# An antibody Fv against a Flavobacterium TonB C-terminal domain

A glycine ends the target chain, and with no side chain it offers a binder only backbone to hold. The target is a TonB C-terminal domain-containing protein from Flavobacterium, and the binder is an antibody Fv. All structures and binding outcomes here are computed predictions, and none comes from a laboratory measurement.

Target sequence: MKKILFSAITLFIVSFASAQATATYIDDAPYNFEEVEIRPEFPGGNNELMSYIGKNFKIPDYEGNGGTLKIAFIIEIDGSITNVKVVKDLGEGTGAEAKRVISSSPKWSSGENRGKKVRVLYELPIKIASQG

Starting design: VH: QVQLVQSGAEVKKPGASVKVSCKASGYTFTGYNMHWVRQAPGQGLEWMGRIRPDKGSTKYAPRLQDRVTMTRDTSTSTVYMELSSLRSEDTAVYYCARFSSKTYSLDYWGQGTTVTVSS VL: DVVMTQSPLSLPVTLGQPASISCKSSQSLLGWIGKDALNWFQQRPGQSPRRLIYEISKRASGVPDRFSGSGSGTDFTLKISRVEAEDVGVYYCMQLMEFPFTFGQGTRLEIK

Computed backbone of the complex, before any changes:
Amino acid sequence: MKKILFSAITLFIVSFASAQATATYIDDAPYNFEEVEIRPEFPGGNNELMSYIGKNFKIPDYEGNGGTLKIAFIIEIDGSITNVKVVKDLGEGTGAEAKRVISSSPKWSSGENRGKKVRVLYELPIKIASQG
Amino acid sequence: QVQLVQSGAEVKKPGASVKVSCKASGYTFTGYNMHWVRQAPGQGLEWMGRIRPDKGSTKYAPRLQDRVTMTRDTSTSTVYMELSSLRSEDTAVYYCARFSSKTYSLDYWGQGTTVTVSS
Amino acid sequence: DVVMTQSPLSLPVTLGQPASISCKSSQSLLGWIGKDALNWFQQRPGQSPRRLIYEISKRASGVPDRFSGSGSGTDFTLKISRVEAEDVGVYYCMQLMEFPFTFGQGTRLEIK
Repeated sequence: MKKILFSAITLFIVSFASAQATATYIDDAPYNFEEVEIRPEFPGGNNELMSYIGKNFKIPDYEGNGGTLKIAFIIEIDGSITNVKVVKDLGEGTGAEAKRVISSSPKWSSGENRGKKVRVLYELPIKIASQG
Repeated sequence: QVQLVQSGAEVKKPGASVKVSCKASGYTFTGYNMHWVRQAPGQGLEWMGRIRPDKGSTKYAPRLQDRVTMTRDTSTSTVYMELSSLRSEDTAVYYCARFSSKTYSLDYWGQGTTVTVSS
Repeated sequence: DVVMTQSPLSLPVTLGQPASISCKSSQSLLGWIGKDALNWFQQRPGQSPRRLIYEISKRASGVPDRFSGSGSGTDFTLKISRVEAEDVGVYYCMQLMEFPFTFGQGTRLEIK
């Protein structure tokens, strides 16, 4: 009786630890922006996003060729922006400035799947002109 | 009145170099970047590069970067384009053109300089 | 490199009729920073190119209001509302967003 009970308690303790570790791995993956049923939006839509970036993005003395910078971030279920990462940098501080501007974004509308708010991963291209 | 006046026509042999000048007047020379564009007979326009007259810094088309050199002389308000190791396909009219950062455009063009490369 | 593709390459037009020239870029020219630098040039026979349109749709000083530009992203259009004899020449689009700067092939406008 006592030996069987001790073995059962030990197995339960290991099972609880394994279940919590599994739960922490499973729940947090964001959906890709192109795959959600209702996509997150910047306040006022894409035209206002373009205007926000254009007004706030400042690169004095840019001497590069121009091109497309890419920045990735997560739109959380409350519309806040997190996990801002520069995917493709153009150098000369353009990546850091993109990160600053996106990190300062107002809240977006949240993404939705099956009537529930979900976390969404978005990769935003930013076209930067050369100094002609 | 903004004017860009280029040097006269040139005839060169293959393997030689040519240096074309573009004298600017009617504006603050160091305030506007200068571009070079060429046009082969019966063909379209090809961008060659640009020079900043304030710093002397340059950007060249990758196809030409090994053979083209752009310089300027701020005391005479003149830019120069030199193309080395000339080939028959370098036969073209060469234009200088002023860049305006206000309009992001090539707003004034020189009259063109004909360069003929023949054996 | 950004490739600029014009159509048609040859455009015969009756005097007084409209003309339309298409320019397509291989990459979006939609700029978040700087200007949306798509220009149109006119080259009359035997002359240097002349600026017609800058920033997609803005008419240069001294350009008649029968010329207009439009478009966004990758698709751009130059329109002439009523073609006049002086409009004969070759028309070029040009992107000035990233080096190397590139032109379309040109569209030859002729009076038929």

Binder residues carry H: for the heavy chain or L: for the light chain, and target residues have no prefix. Numbering runs sequentially along each chain. Each variant is built on and compared with the working design, the best so far.

At the start, the heavy chain surrounds the terminal Gly132 and forms salt bridges with Glu63. CDR-L1 lies against the helix bearing Met50 and Ile53 and the strand around Lys127. CDR-L3 spans Asn65 to Gly67 and the target's tail.

## The charged contacts and the helix face

Q: What happens to binding when the binder carries H:R50Y/L:E98Y?

A: Predicted binding deteriorates sharply, so the starting design stays. H:Tyr50 still rests against Gly132 but lacks the arginine's salt bridge to Glu63 and its hydrogen bond to the Gln131 backbone. L:Tyr98 keeps the contact with Gly66 and Gly67 but loses the salt bridge to Lys127. Removing complementary charges is a plausible cost, though neither mutation can be blamed alone.

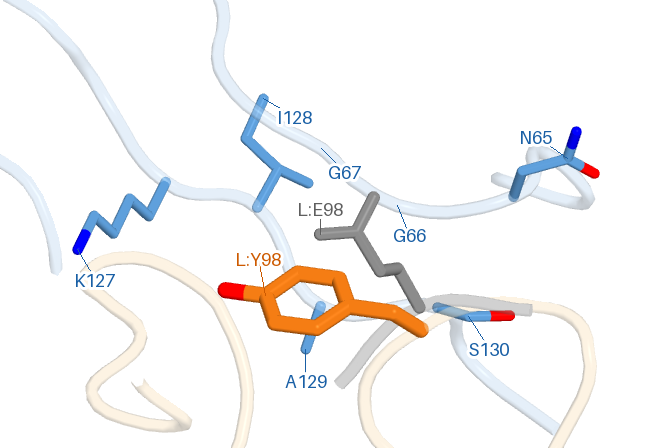
L:E98Y near Gly66, Gly67 and Lys127, with the old side chain gray, the new one orange and target residues blue. Only one of the repeated predictions is pictured each time, with dashes for its possible hydrogen bonds; the description keeps to bonds found in a majority of the models.

Q: Is H:Y104H/L:W32V a gain or a loss for binding?

A: A predicted gain, and both mutations enter the working design. L:Trp32 spreads across the helix and strand. The smaller valine keeps Met50, Ile53, Ile126 and the backbone pairing with Lys127, while giving up Leu49, Leu124 and the hydrogen bond to Pro125. H:His104 only grazes Ala129, where the tyrosine sits against it. Elsewhere, L:Gln27 gains a hydrogen bond to Lys127. Valine favors an extended backbone, which may suit pairing with a strand, but its share of the gain is unknown.

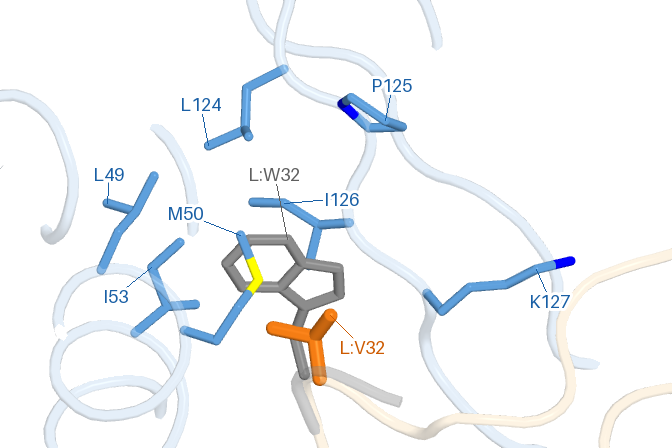
L:W32V beside Met50, Ile53, Ile126 and Lys127.

Q: Would H:K55R/L:S28D/L:F101R make the binder better?

A: Probably not; it is predicted to be worse and is set aside. H:Arg55 keeps the positive charge yet loses the lysine's salt bridges to Asp61 and Glu63. L:Asp28, like the serine, hardly reaches Lys127. L:Arg101 exchanges aromatic packing against Ser130 and Gly132 for a hydrogen bond to Ser130. H:Asn33 and H:Arg50 lose their hydrogen bonds to Gly132 while H:His35 gains one, suggesting a disturbed pocket around the chain end.

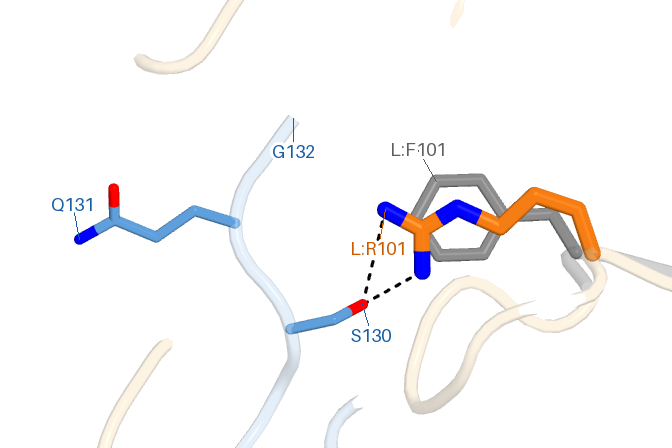
L:F101R beside Ser130, Gln131 and Gly132.

## The light-chain loops along the strand

Q: How does binding respond to L:I33E?

A: It is predicted to stay about level, and the working design keeps isoleucine. L:Ile33 nestles among Ile53, Phe57, Ile59, Ile126 and Ile128 and pairs its backbone with Lys127 and Ala129. Glutamate gives all this up and merely brushes Gly54. A charged group would be expected to avoid such a nonpolar patch, but the contacts do not explain why there is no clear penalty.

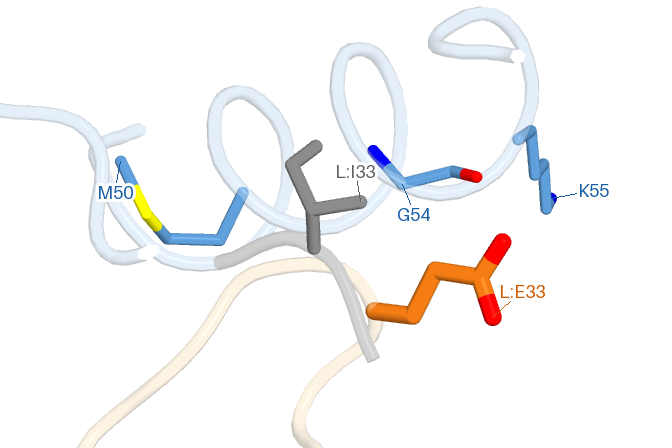
L:I33E near Met50, Gly54 and Lys55, with the old binder laid onto the new pose.

Q: Does L:M97Q/L:E98L count as a gain or a loss?

A: A loss in the prediction, so neither mutation is kept. L:Gln97 preserves the backbone hydrogen bond with Ser130 but loses methionine's packing against Lys127 and Ala129. L:Leu98 makes no lasting contact, whereas glutamate lies along Gly66 and Gly67 and pairs with Lys127. The variant may have the polarity backwards, with an amide at a packing site and a hydrocarbon near a charge.

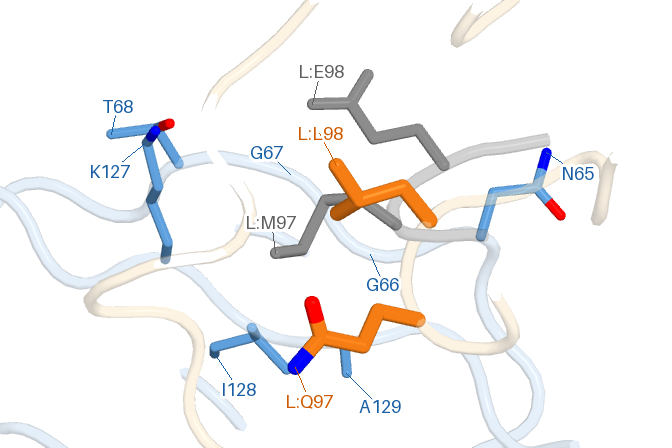
L:M97Q/L:E98L near Gly66, Gly67, Lys127 and Ala129.

Q: Would L:E98R/L:F101Y improve the binder?

A: Probably not; modelled binding is far worse, and the working design stands. L:Arg98 still lies along Gly66 and Gly67, but the salt bridge to Lys127 disappears, as do the contacts of L:Gln27 and L:Met97 with that lysine. L:Tyr101 retains the ring's packing and adds hydrogen bonds to Ser130 and Gly132. Placing a positive charge near Lys127 seems the likelier problem, although this variant cannot separate the two mutations.

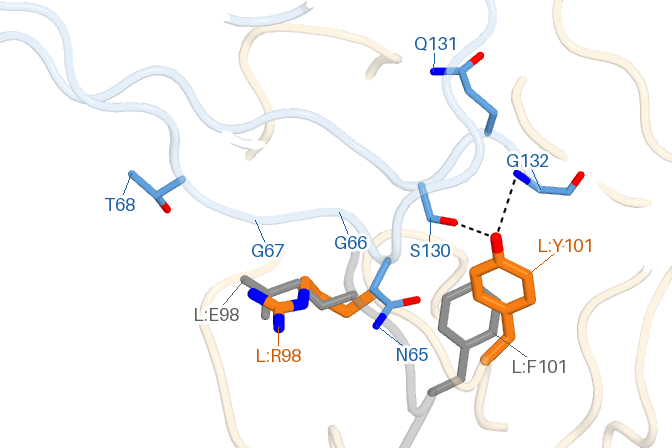
L:E98R/L:F101Y with Gly66, Gly67, Ser130 and Gly132.

Q: What happens to binding with L:I33W?

A: Predicted binding improves, and tryptophan joins the working design. It preserves isoleucine's backbone pairing with Lys127 and Ala129 and its packing against Phe57, Ile59 and Ile128. It leaves Ile53 and Ile126, reaches Tyr62 and Gln131, and hydrogen bonds to the Phe57 backbone. A broad nonpolar ring with an NH donor seems well matched to this patch. The gain belongs to this mutation alone, and it comes even though L:Glu98 loses its salt bridge to Lys127.

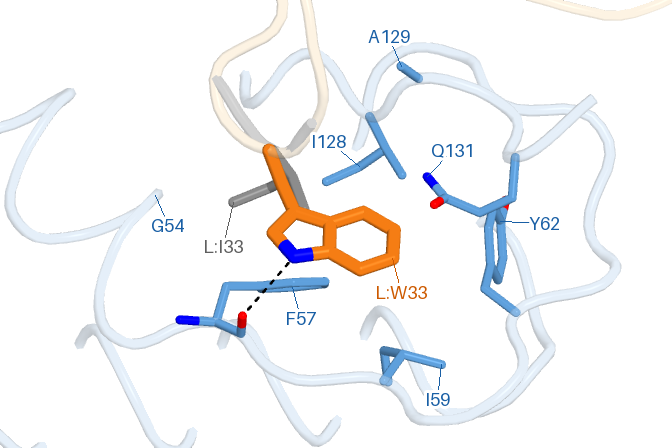
L:I33W among Phe57, Ile59, Tyr62, Ile128 and Gln131.

Q: Is L:M97L a gain or a loss?

A: A computed loss, so methionine stays in the working design. Leucine touches the same Lys127 and Ala129 and keeps the backbone hydrogen bond with Ser130. Its branched shape may fit these surroundings less comfortably, but the contacts show no cause.

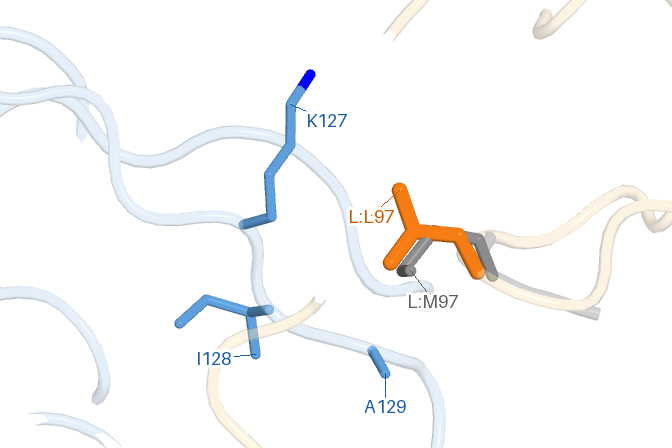
L:M97L beside Lys127, Ile128 and Ala129.

## The tail pocket and the acidic loop

Q: Would H:H35N/L:F101Y make the binder better?

A: Probably not; predicted binding looks unchanged, and the variant is not adopted. H:Asn35 hydrogen bonds to the Gly132 backbone in place of histidine's packing. L:Tyr101 stays against Gly132 and adds hydrogen bonds to it and to Ser130. New polar bonds may only repay the cost of displacing water. Tyrosine's apparent tolerance here also points toward L:Arg98 as the trouble in L:E98R/L:F101Y.

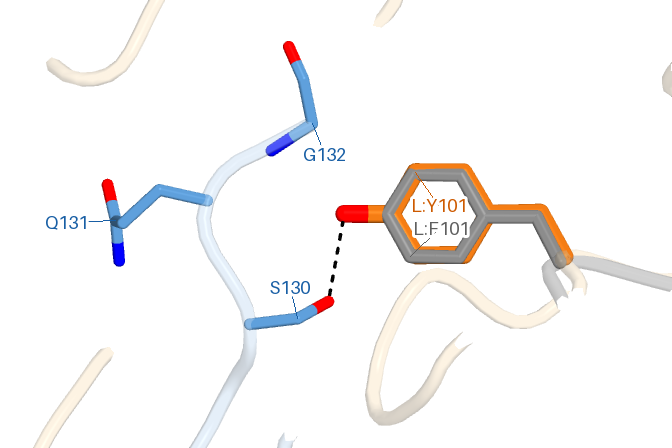
L:F101Y beside Ser130, Gln131 and Gly132.

Q: What does H:R52K/L:S28T/L:F101L do to binding?

A: Binding is expected to deteriorate, so the working design is unchanged. H:Lys52 keeps the salt bridge to Glu63 but not arginine's link to Asp61, which H:Lys55 also loses. L:Leu101 scarcely meets Ser130 and no longer reaches Gly132. L:Thr28 makes fuller contact with Lys127 than serine does, and L:Glu98 regains its salt bridge. These gains apparently fail to offset a looser hold on the acidic loop and tail.

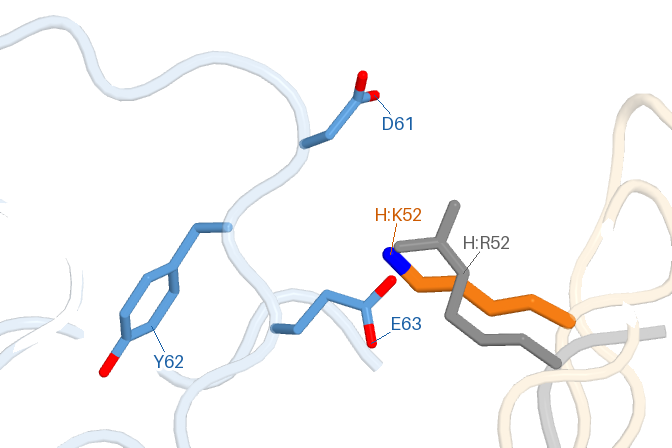
H:R52K near Asp61, Tyr62 and Glu63.

Q: Would you call H:S57K/L:W33L/L:F99S a gain or a loss?

A: A large predicted loss, and nothing is carried forward. H:Lys57 loses serine's hydrogen bond to Glu63 and forms no salt bridge in return. L:Leu33 retains only Phe57 and Ile128, without tryptophan's hydrogen bonds. L:Ser99 holds on to Asn65 but lacks the ring that covers Ser130 and Gly132. Shrinking both aromatic side chains probably leaves too much surface unfilled.

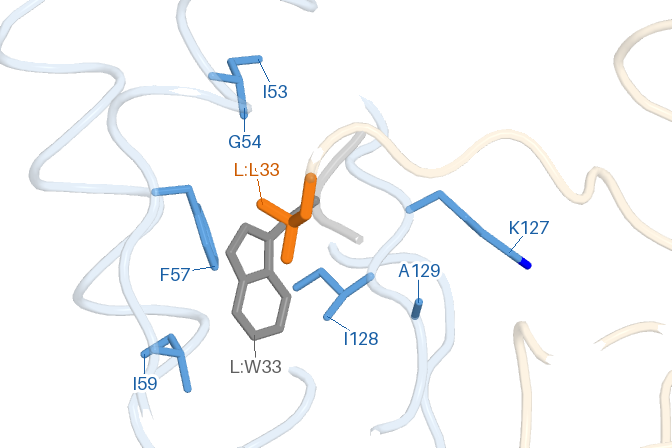
L:W33L near Phe57, Ile59, Lys127 and Ile128.

Q: Would the binder benefit from H:H104M/L:E98Y/L:F101S?

A: Probably not; computed binding is much worse, and the variant is dropped. H:Met104 is as marginal to Ala129 and Ser130 as histidine. L:Tyr98 keeps glutamate's contact with Gly66 and Gly67, while L:Gln27 loses its hydrogen bond to Lys127. The clearest change is L:Ser101, which loses steady contact with the target and presumably leaves a gap beside Ser130 and Gly132.

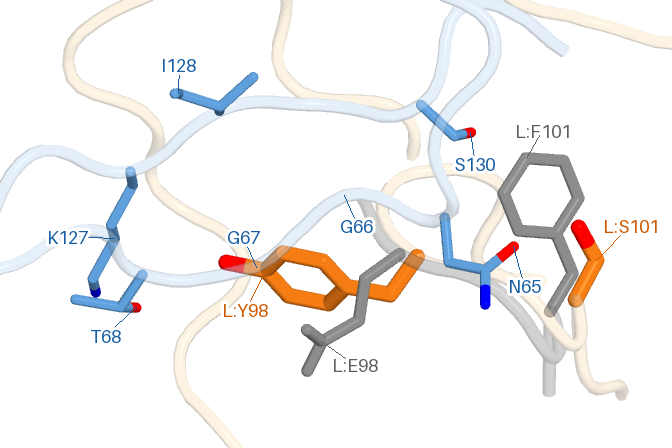
L:E98Y/L:F101S near Gly66, Gly67, Lys127 and Ser130.

## The surface around Phe57 and Ala129

Q: What happens to binding when the binder carries H:H104Y/L:W33Y?

A: Modelled binding deteriorates, and the working design holds. Restoring H:Tyr104 recovers packing against Ala129 and adds a hydrogen bond to the Ser130 backbone. L:Tyr33 keeps Phe57 and the Lys127 backbone pairing, and hydrogen bonds to the backbone of Ile59 instead of Phe57. It loses the Ala129 pairing and the packing against Ile59, Tyr62, Ile128 and Gln131. Tyrosine may cover this patch less well than tryptophan, though the heavy-chain reversal could also contribute.

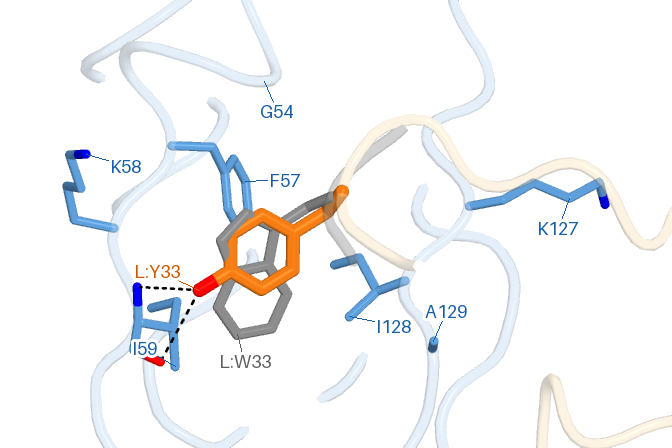
L:W33Y beside Phe57, Ile59, Lys127 and Ile128.

Q: Is L:G31D/L:A37L/L:M97L a gain or a loss?

A: A predicted gain, and all three mutations enter the working design. L:Gly31 only skims Lys127 and L:Ala37 has no stable contact, whereas L:Asp31 and L:Leu37 both settle against Ala129. L:Leu97 keeps methionine's contacts. Nearby, L:Val32 trades Met50 for Phe57 and L:Trp33 adds Gly54, while the heavy chain loses its salt bridges to Asp61.

Alanine's small side chain leaves room for larger neighbors, so enclosing Ala129 is a plausible source of the gain. Because L:M97L alone is unfavorable, the benefit probably comes from the other mutations or from the combination.

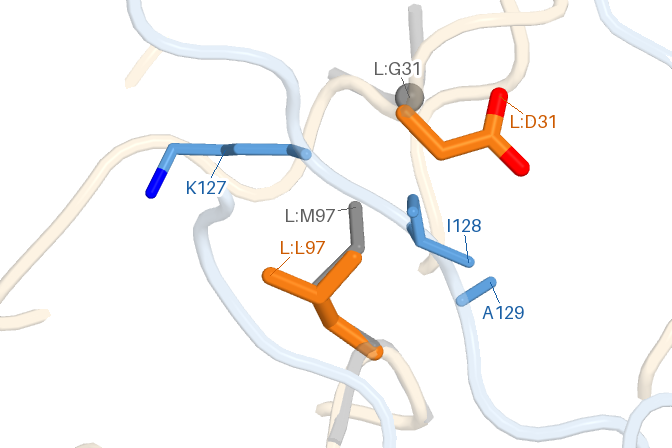
L:G31D/L:M97L around Lys127, Ile128 and Ala129.

Q: Would L:D31F/L:W33I make the binder better?

A: Probably not; it is predicted to be far worse and is not kept. L:Phe31 extends aspartate's Ala129 contact to Lys127 and Ile128. L:Ile33, however, touches only Gly54, losing Phe57, Ile128 and tryptophan's hydrogen bond. L:Gln27 and L:Ser28 also let go of Lys127, although the Asp61 salt bridges return. Isoleucine packs broadly in earlier designs with L:Gly31, so the new surroundings, including the bulky phenylalanine, may displace the loop.

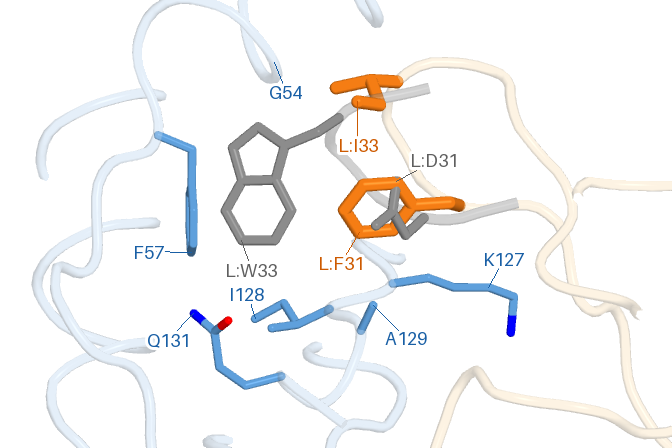
L:D31F/L:W33I near Gly54, Phe57, Ile128 and Ala129.

## The whole interface

The best design overall carries H:Y104H/L:G31D/L:W32V/L:I33W/L:A37L/L:M97L. It is predicted to bind far better than the starting design, and its interface is modelled with confidence.

Final design: VH: QVQLVQSGAEVKKPGASVKVSCKASGYTFTGYNMHWVRQAPGQGLEWMGRIRPDKGSTKYAPRLQDRVTMTRDTSTSTVYMELSSLRSEDTAVYYCARFSSKTHSLDYWGQGTTVTVSS VL: DVVMTQSPLSLPVTLGQPASISCKSSQSLLDVWGKDLLNWFQQRPGQSPRRLIYEISKRASGVPDRFSGSGSGTDFTLKISRVEAEDVGVYYCMQLLEFPFTFGQGTRLEIK

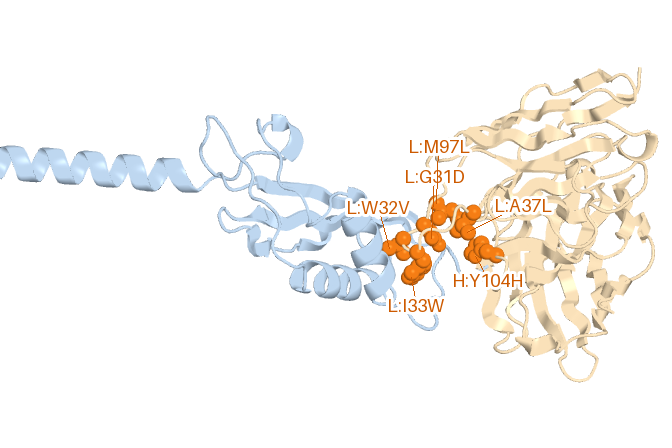
The final complex, with the target pale blue, the binder pale orange and side chains that differ from the start as orange spheres.

Q: What does this target want from a binder?

A: Along the helix and strand, the predictions favor tryptophan at L:33, packed against Phe57 and Ile128 and hydrogen bonded to the Phe57 backbone. This is the only gain traced to a single mutation. In combinations, they favor compact L:Val32 pairing with the Lys127 backbone, and L:Asp31, L:Leu37 and L:Leu97 around Ala129.

At the tail, the favored designs keep aromatic rings at H:99, L:99 and L:101, with H:Asn33, H:His35 and H:Arg50 as hydrogen-bond partners for Gly132. They also keep basic H:Arg52 and H:Lys59 by Glu63 and Asn65, and L:Glu98 along Gly66 and Gly67. Every variant replacing that glutamate fares worse, though always alongside other mutations, and its salt bridge appears dispensable.

The predictions argue against shrinking L:Trp33, removing the rings at L:99 or L:101, or placing a positive charge at L:98. They also give no reason to assume that an extra hydrogen bond will help or that a conservative mutation will be harmless.